Scientist: The target is an Actinomycetes HIT family hydrolase, diadenosine tetraphosphate hydrolase: MSESETGRDTEGPGGTNGTESASETLFERIIAREIPADIVYETDTTLAFRDISPQASTHVLVVPKARHRTVADLAAADPGLLAEVVATAAKVAELEGLHDGYRIVFNTGPDAGQTVFHVHAHVLGGEQLGHFGRSSQ

The starting nanobody is: QVQLVESGGGLVQPGGRLRLSCAASGFLSSFDVVQWYRQSPGTERELVAAIWIRSGLADYGDSVKGRFTISRDNAKTTVYLEMNSLKPEDTATYYCSAWKGDDLYWGRGTQVTVSS

The predicted pose of the binder on its target:
Amino acid sequence: MSESETGRDTEGPGGTNGTESASETLFERIIAREIPADIVYETDTTLAFRDISPQASTHVLVVPKARHRTVADLAAADPGLLAEVVATAAKVAELEGLHDGYRIVFNTGPDAGQTVFHVHAHVLGGEQLGHFGRSSQ
Amino acid sequence: QVQLVESGGGLVQPGGRLRLSCAASGFLSSFDVVQWYRQSPGTERELVAAIWIRSGLADYGDSVKGRFTISRDNAKTTVYLEMNSLKPEDTATYYCSAWKGDDLYWGRGTQVTVSS
Repeated sequence: MSESETGRDTEGPGGTNGTESASETLFERIIAREIPADIVYETDTTLAFRDISPQASTHVLVVPKARHRTVADLAAADPGLLAEVVATAAKVAELEGLHDGYRIVFNTGPDAGQTVFHVHAHVLGGEQLGHFGRSSQ
Repeated sequence: QVQLVESGGGLVQPGGRLRLSCAASGFLSSFDVVQWYRQSPGTERELVAAIWIRSGLADYGDSVKGRFTISRDNAKTTVYLEMNSLKPEDTATYYCSAWKGDDLYWGRGTQVTVSS
């Protein structure tokens, strides 16, 4: 079974209602257009959309369409797709006019703020960015 | 334990209206997205509407666009589905679901029946 078979929940709750572990990620539902997003750019293998709670003047998320949990997992499994994600992030920076600089960030794990375990790169820019990695208090 | 509870379903004549509610046992404000799906026996589940809790950004399935409205209250504790101009084709069990990170929560559903 390929990883693509984990992407669809085609059946609602069965005869018993309650919480179920998702068969897809939130980002897979955005890719499928089941959850709305402000899409900035799309390739055959990647999608870029604006973060709903932006942390900079430009804040765009870039995701591979194939699910991988973390950037380390993606790098190990499909380095070519990781390169495509970074290339899409650079294209987004160009489309957003970030000529004076931008930051590409991959958060890995809960201490880094990852809450959706589907790789995503944050493209941040459009202003002077502060130091990263410091607790905001 | 988080539980999603739908209410507001019932029997209504064609052209009528209903308002469905989805509430959590706590506040929905910790959730990212709430969706409504519907399903009739023998069919695949159909997306009805979705809303981002924090921003209010919403969208709809093609079959209900212009007739249904998804919203949330100011306290972000309840999500609503206002259903207007109801048709017999809208007859289904309506399920609320909510995303929190990787976790997807489903309610037990509420029946909507549109018939004479």

All structures and binding outcomes here are computed, not measured.

Suppose the binder carries L57E. Is it predicted to bind more poorly?

Colleague: Yes, far more poorly. L57 in CDR2 rests against target P36 and I52, and with glutamate no reliable pose emerges. Those nonpolar neighbours probably cannot compensate for stripping water from a charge.

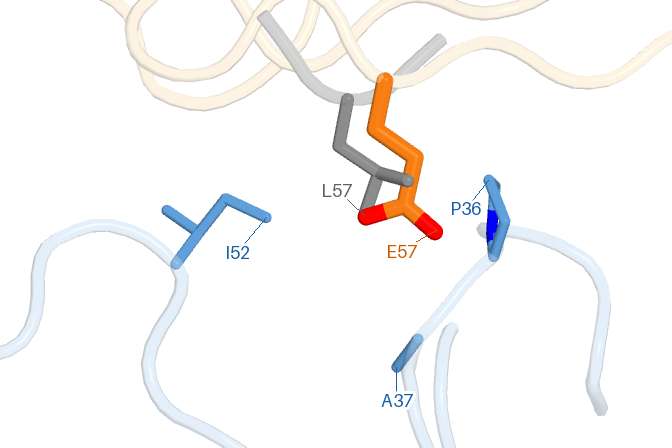
L57E beside target P36 and I52, with the old side chain gray, the new one orange and target residues blue. Throughout, dashed lines are the polar contacts of just the one model drawn; the text goes by what most predictions agree on, which may be fewer bonds.

Scientist: Estimate whether S55F improves, impairs or maintains binding.

Colleague: Likely impairs it, greatly. The small CDR2 serine touches target I52, whereas the phenylalanine design has no dependable placement. The ring may be too bulky there.

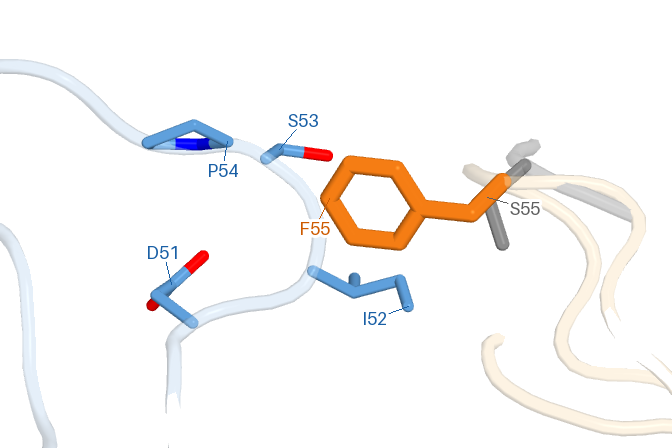
S55F overlaid on the earlier pose, near target I52 and S53.

Scientist: What is predicted for F31L, A50V, S55N and K100R together?

Colleague: Improvement. In CDR2, V50 sits against target I35 and P36, which alanine only grazes, and N55 keeps the contact with target I52. Binder positions 31 and 100 make no steady contact before or after, while V33 and Q35 lose contacts. No single replacement can take the credit, but this design becomes the template, the basis for further changes.

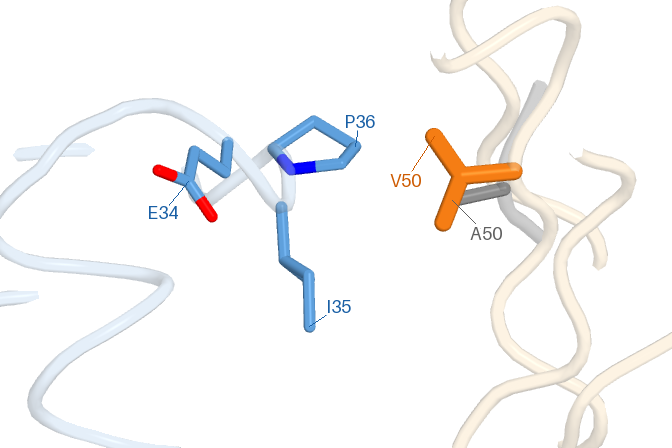
A50V beside target E34, I35 and P36.

Scientist: Would L57Y make that template a poorer binder?

Colleague: Yes, a much poorer one in the prediction. Leucine's fit against target P36 and I52 gives way to an uncertain pose. Since glutamate also fares badly, the site seems to need both modest size and nonpolar character.

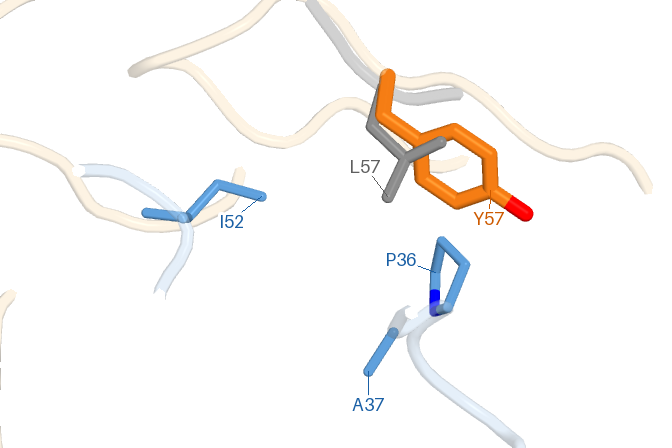
L57Y overlaid on the earlier pose, near target P36 and I52.

Scientist: What is your estimate for L57I, G101D and D102Q?

Colleague: They likely impair binding severely. In the template, L57 meets target P36 and I52, G101 skims target L26, T115 and V116, and D102 hydrogen-bonds to the backbone of target F117. The new design cannot be placed reliably. Altered branching in CDR2 or a disturbed CDR3 could each be responsible.

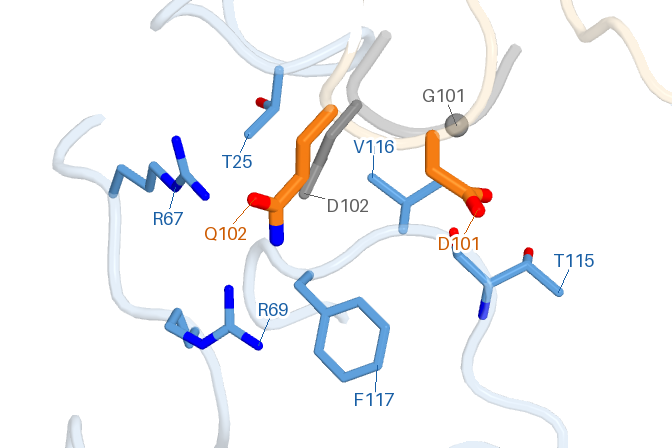
D102Q and G101D near target T115, V116 and F117.

Scientist: Sum up the predicted effect of N55L, W99F and L104M.

Colleague: Steep decline. W99 in CDR3 lies across target A22, T25, L26, R29 and I35, while N55 touches target I52 and L104 makes only glancing contact. No trustworthy pose remains. The smaller ring may cover that broad patch less well, though its effect is not isolated.

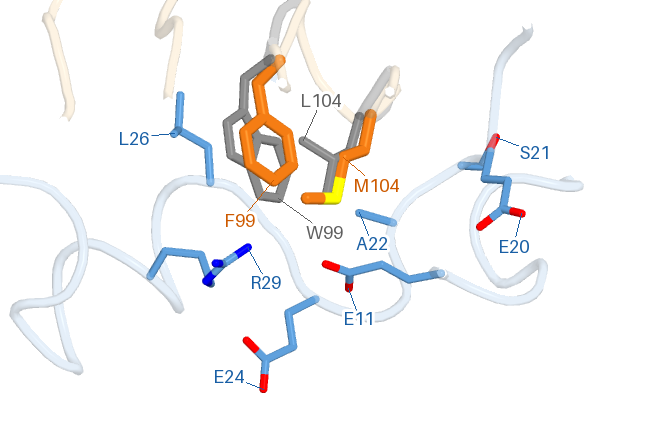
W99F and L104M overlaid on the earlier pose, near target A22, L26 and R29.

Scientist: Suppose CDR3 carries D103K, L104V and Y105Q. Is binding expected to suffer?

Colleague: Yes, badly. The old residues hardly engage the target. Now K103 hydrogen-bonds to target S21, V104 pairs backbones with target E20, and Q105 hydrogen-bonds to target T19. These added contacts do not explain the decline.

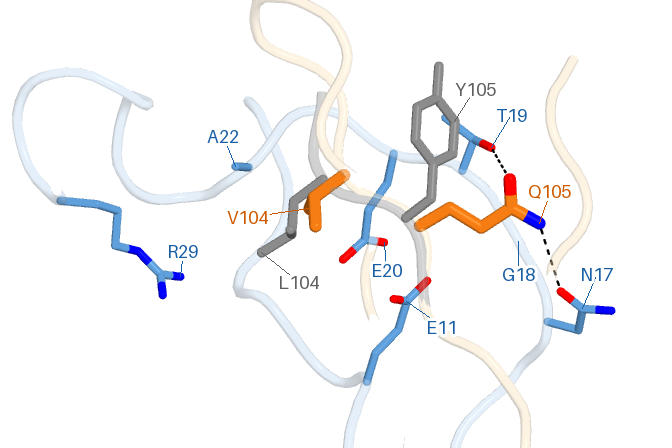
L104V and Y105Q near target T19, E20 and A22.

Scientist: Do W52V, N55V, D59V and W99Q improve, impair or maintain binding?

Colleague: Likely impair it, by a lot. W52 in CDR2 spans target L26, I30, I35 and I52 and hydrogen-bonds to the target's P36 backbone; valine reaches only P36. Q99 touches target L26 and bonds to R29, but covers less than tryptophan. V55 and V59 keep their predecessors' partners as the pose shifts. Losing the broad aromatic surfaces is a plausible cause.

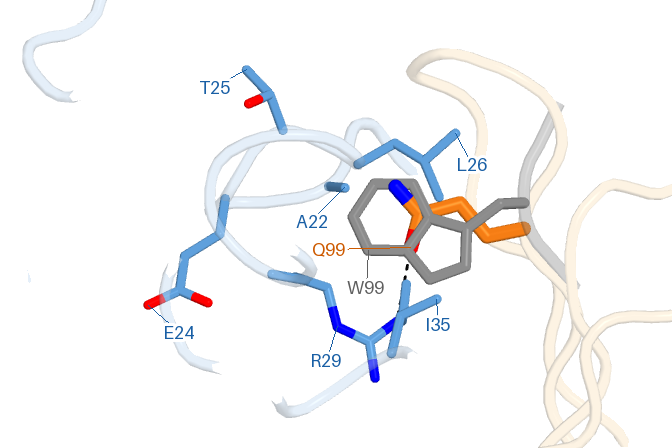
W99Q near target A22, T25, L26 and R29.

Scientist: Give me a verdict on the prediction on R54V, D103E and L104R.

Colleague: Improvement. R54 only brushes target S53, whereas V54 settles against target I52. R104 turns a marginal contact into a salt bridge with target E24, and binder position 103 stays disengaged. The pose shifts, adding a hydrogen bond from framework Y37 to target E34. Both nonpolar contact and charge pairing may help. This becomes the template.

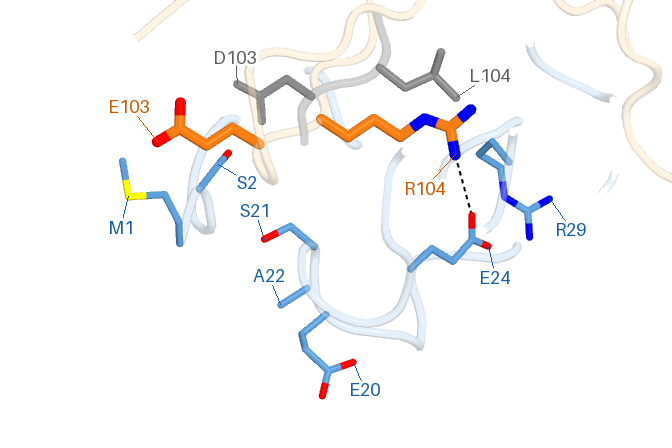
L104R and D103E near target E20, E24 and R29.

Scientist: With V33K, would it be a poorer binder?

Colleague: Yes, predicted to be far poorer. V33 in CDR1 nestles against target L26 and I35, and lysine leaves the complex unresolved. A long, charged side chain probably suits that greasy surface poorly.

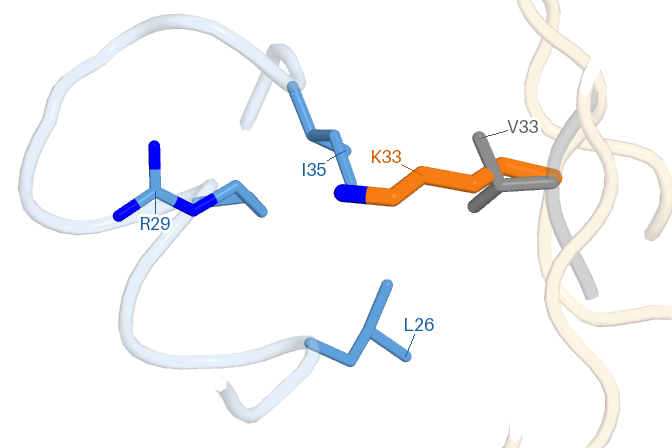
V33K overlaid on the earlier pose, near target L26, R29 and I35.

Scientist: Estimate the effect of W52I, V54Y and D102H.

Colleague: They likely impair binding heavily. W52 covers target I30, I35, P36 and I52, V54 also meets that I52, and D102 holds the target's T115 to F117 stretch. With both regions altered and no convincing pose, the blame cannot be divided.

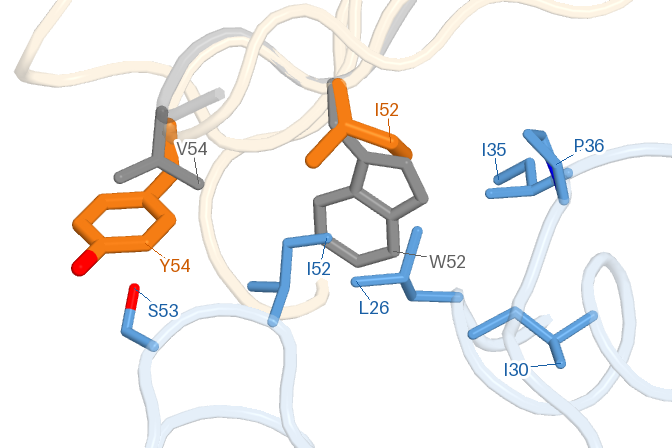
W52I and V54Y overlaid on the earlier pose, near target I30, I35, P36 and I52.

Scientist: And the expected consequence of G101S?

Colleague: Decline. Serine leans on target T115, which glycine only skims, but the pose moves. Binder D102 loses its backbone hydrogen bond with T115, and V33 loses target L26. Glycine may allow a CDR3 shape that positions its neighbour well.

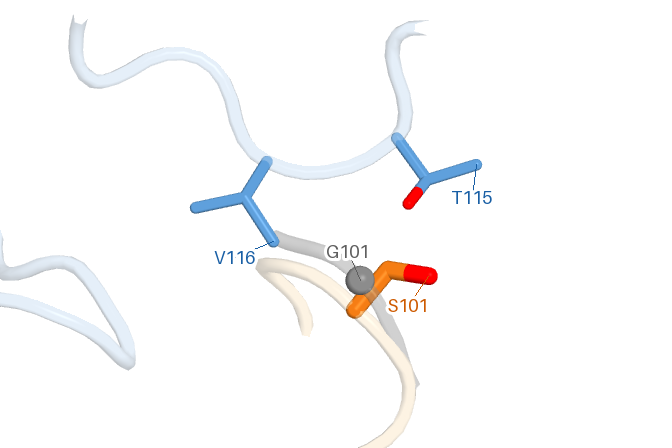
G101S beside target T115 and V116.

Scientist: Suppose Q35N, N55D and D102G are present. Is predicted binding poorer?

Colleague: Yes, much poorer. In the template, Q35 lightly touches target E34 and I35, N55 meets target I52, and D102 lies along target V116 and F117. The new arrangement is uncertain. Removing the D102 side chain or putting charge beside target I52 could be costly.

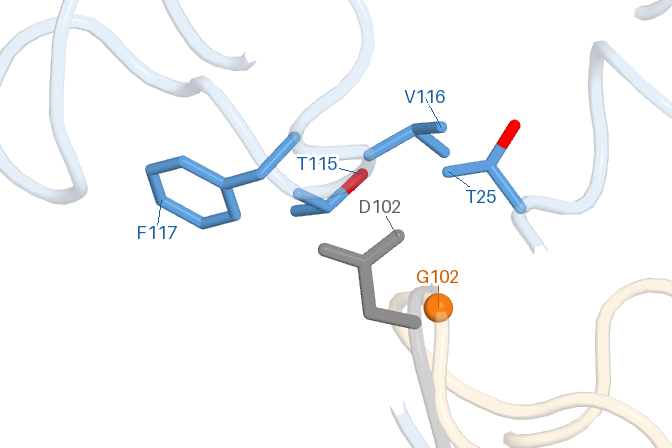
D102G overlaid on the earlier pose, near target T115, V116 and F117.

Scientist: Does V50A improve, impair or maintain binding?

Colleague: Likely improves it. Alanine gives up valine's close contact with target I35 and P36, and V33 loses target L26. But in the shifted pose, Q35 hydrogen-bonds to the backbone of target E34, W52 reaches target L26, and L57 meets target I52. The smaller residue may let its neighbours seat better, which suggests that A50V was a passenger in its earlier group. The template now takes A50.

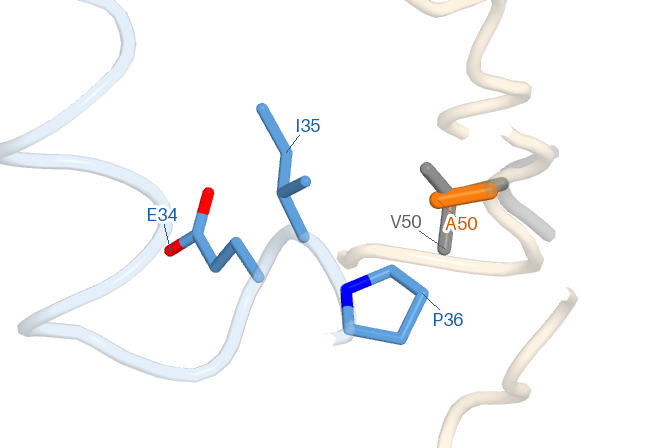
V50A beside target E34, I35 and P36.

Scientist: Which word describes the prediction for D32E, V54A, R104Q and Y105F?

Colleague: Decline. E32 and A54 loosen the contacts with target L26 and I52, respectively. Q104 keeps the backbone bond with target E20 but, being neutral, loses the salt bridge to E24. F105 still touches target T19. Any of these losses could contribute.

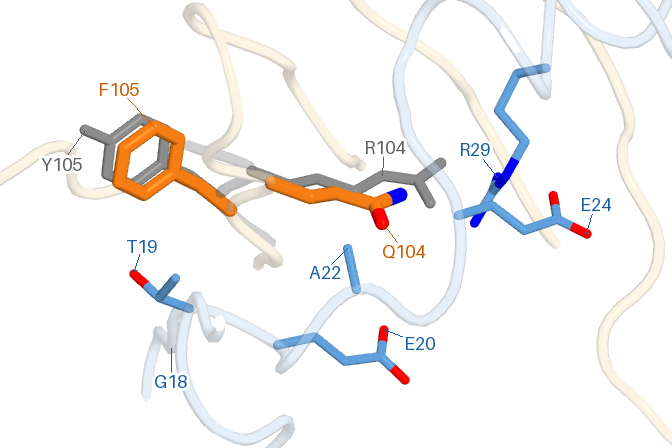
R104Q and Y105F near target T19, E20 and E24.

Scientist: Would V33I, V54T and D102Q make a poorer binder?

Colleague: Yes, far poorer as modelled. V33 contacts target I35, V54 target I52, and D102 the backbone of target T115 and F117. The replacements yield no credible pose. Extra bulk at 33, polarity at 54, or a longer, neutral residue at 102 might each disturb the fit.

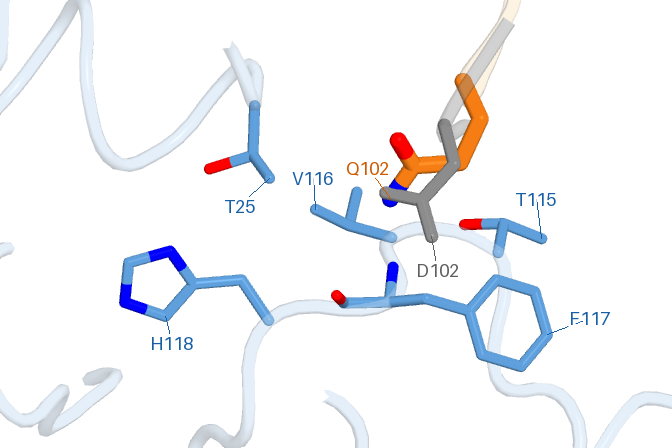
D102Q near target T115, V116 and F117.

Scientist: How do you estimate G101V affects binding?

Colleague: It likely impairs it. Like serine, valine gains contact with target T115 and shifts the pose. W52 loses target L26, L57 loses target I52, and D102 no longer rests on target F117. Polar and nonpolar side chains both falling short points to glycine's smallness or flexibility.

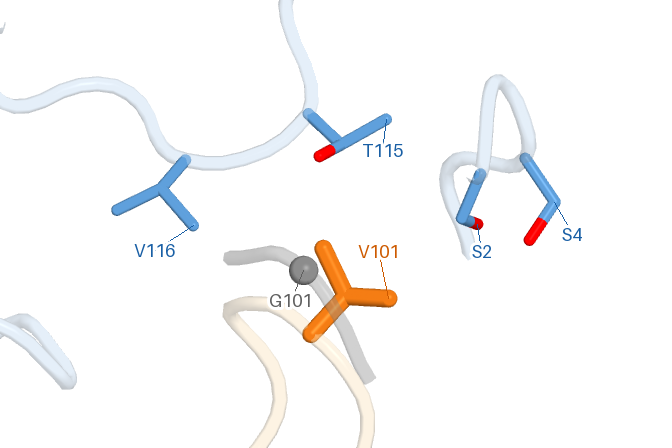
G101V near target T115 and V116.

Scientist: Which design is best overall?

Colleague: The one carrying F31L, R54V, S55N, K100R, D103E and L104R. It has a confidently modelled interface and is predicted to bind far better than the start: QVQLVESGGGLVQPGGRLRLSCAASGFLSSLDVVQWYRQSPGTERELVAAIWIVNGLADYGDSVKGRFTISRDNAKTTVYLEMNSLKPEDTATYYCSAWRGDERYWGRGTQVTVSS

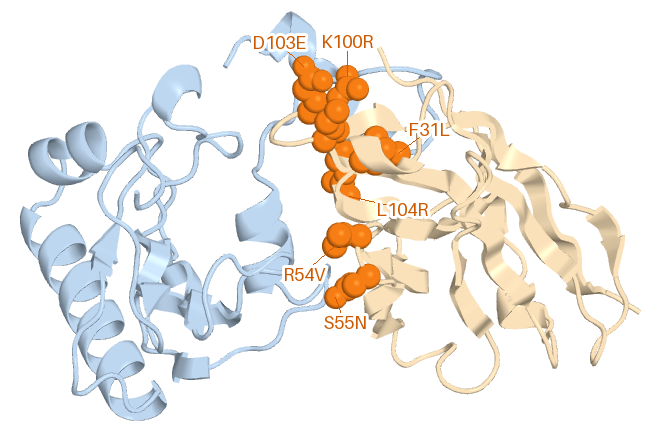
The final complex, with the target pale blue, the binder pale orange and side chains that differ from the start as orange spheres.

Scientist: What does this target want from a binder?

Colleague: The predictions favor broad aromatic side chains at the centre: W52 over target L26, I30, I35, P36 and I52, and W99 along target A22 to R29. Around them, they favor modest nonpolar residues, V33, V54 and L57, with a small alanine at 50 and a compact, neutral residue at 55. In CDR3, they favor glycine at 101, aspartate at 102 against target T115 to F117, and arginine at 104 facing target E24. The evidence for binder positions 52, 54, 99, 102 and 104 comes only from grouped replacements, so it is less certain.

They disfavor lysine at 33, glutamate at 57, aromatic rings at 55 or 57, and added bulk at 50 or 101, where gaining a local contact can cost others across the interface.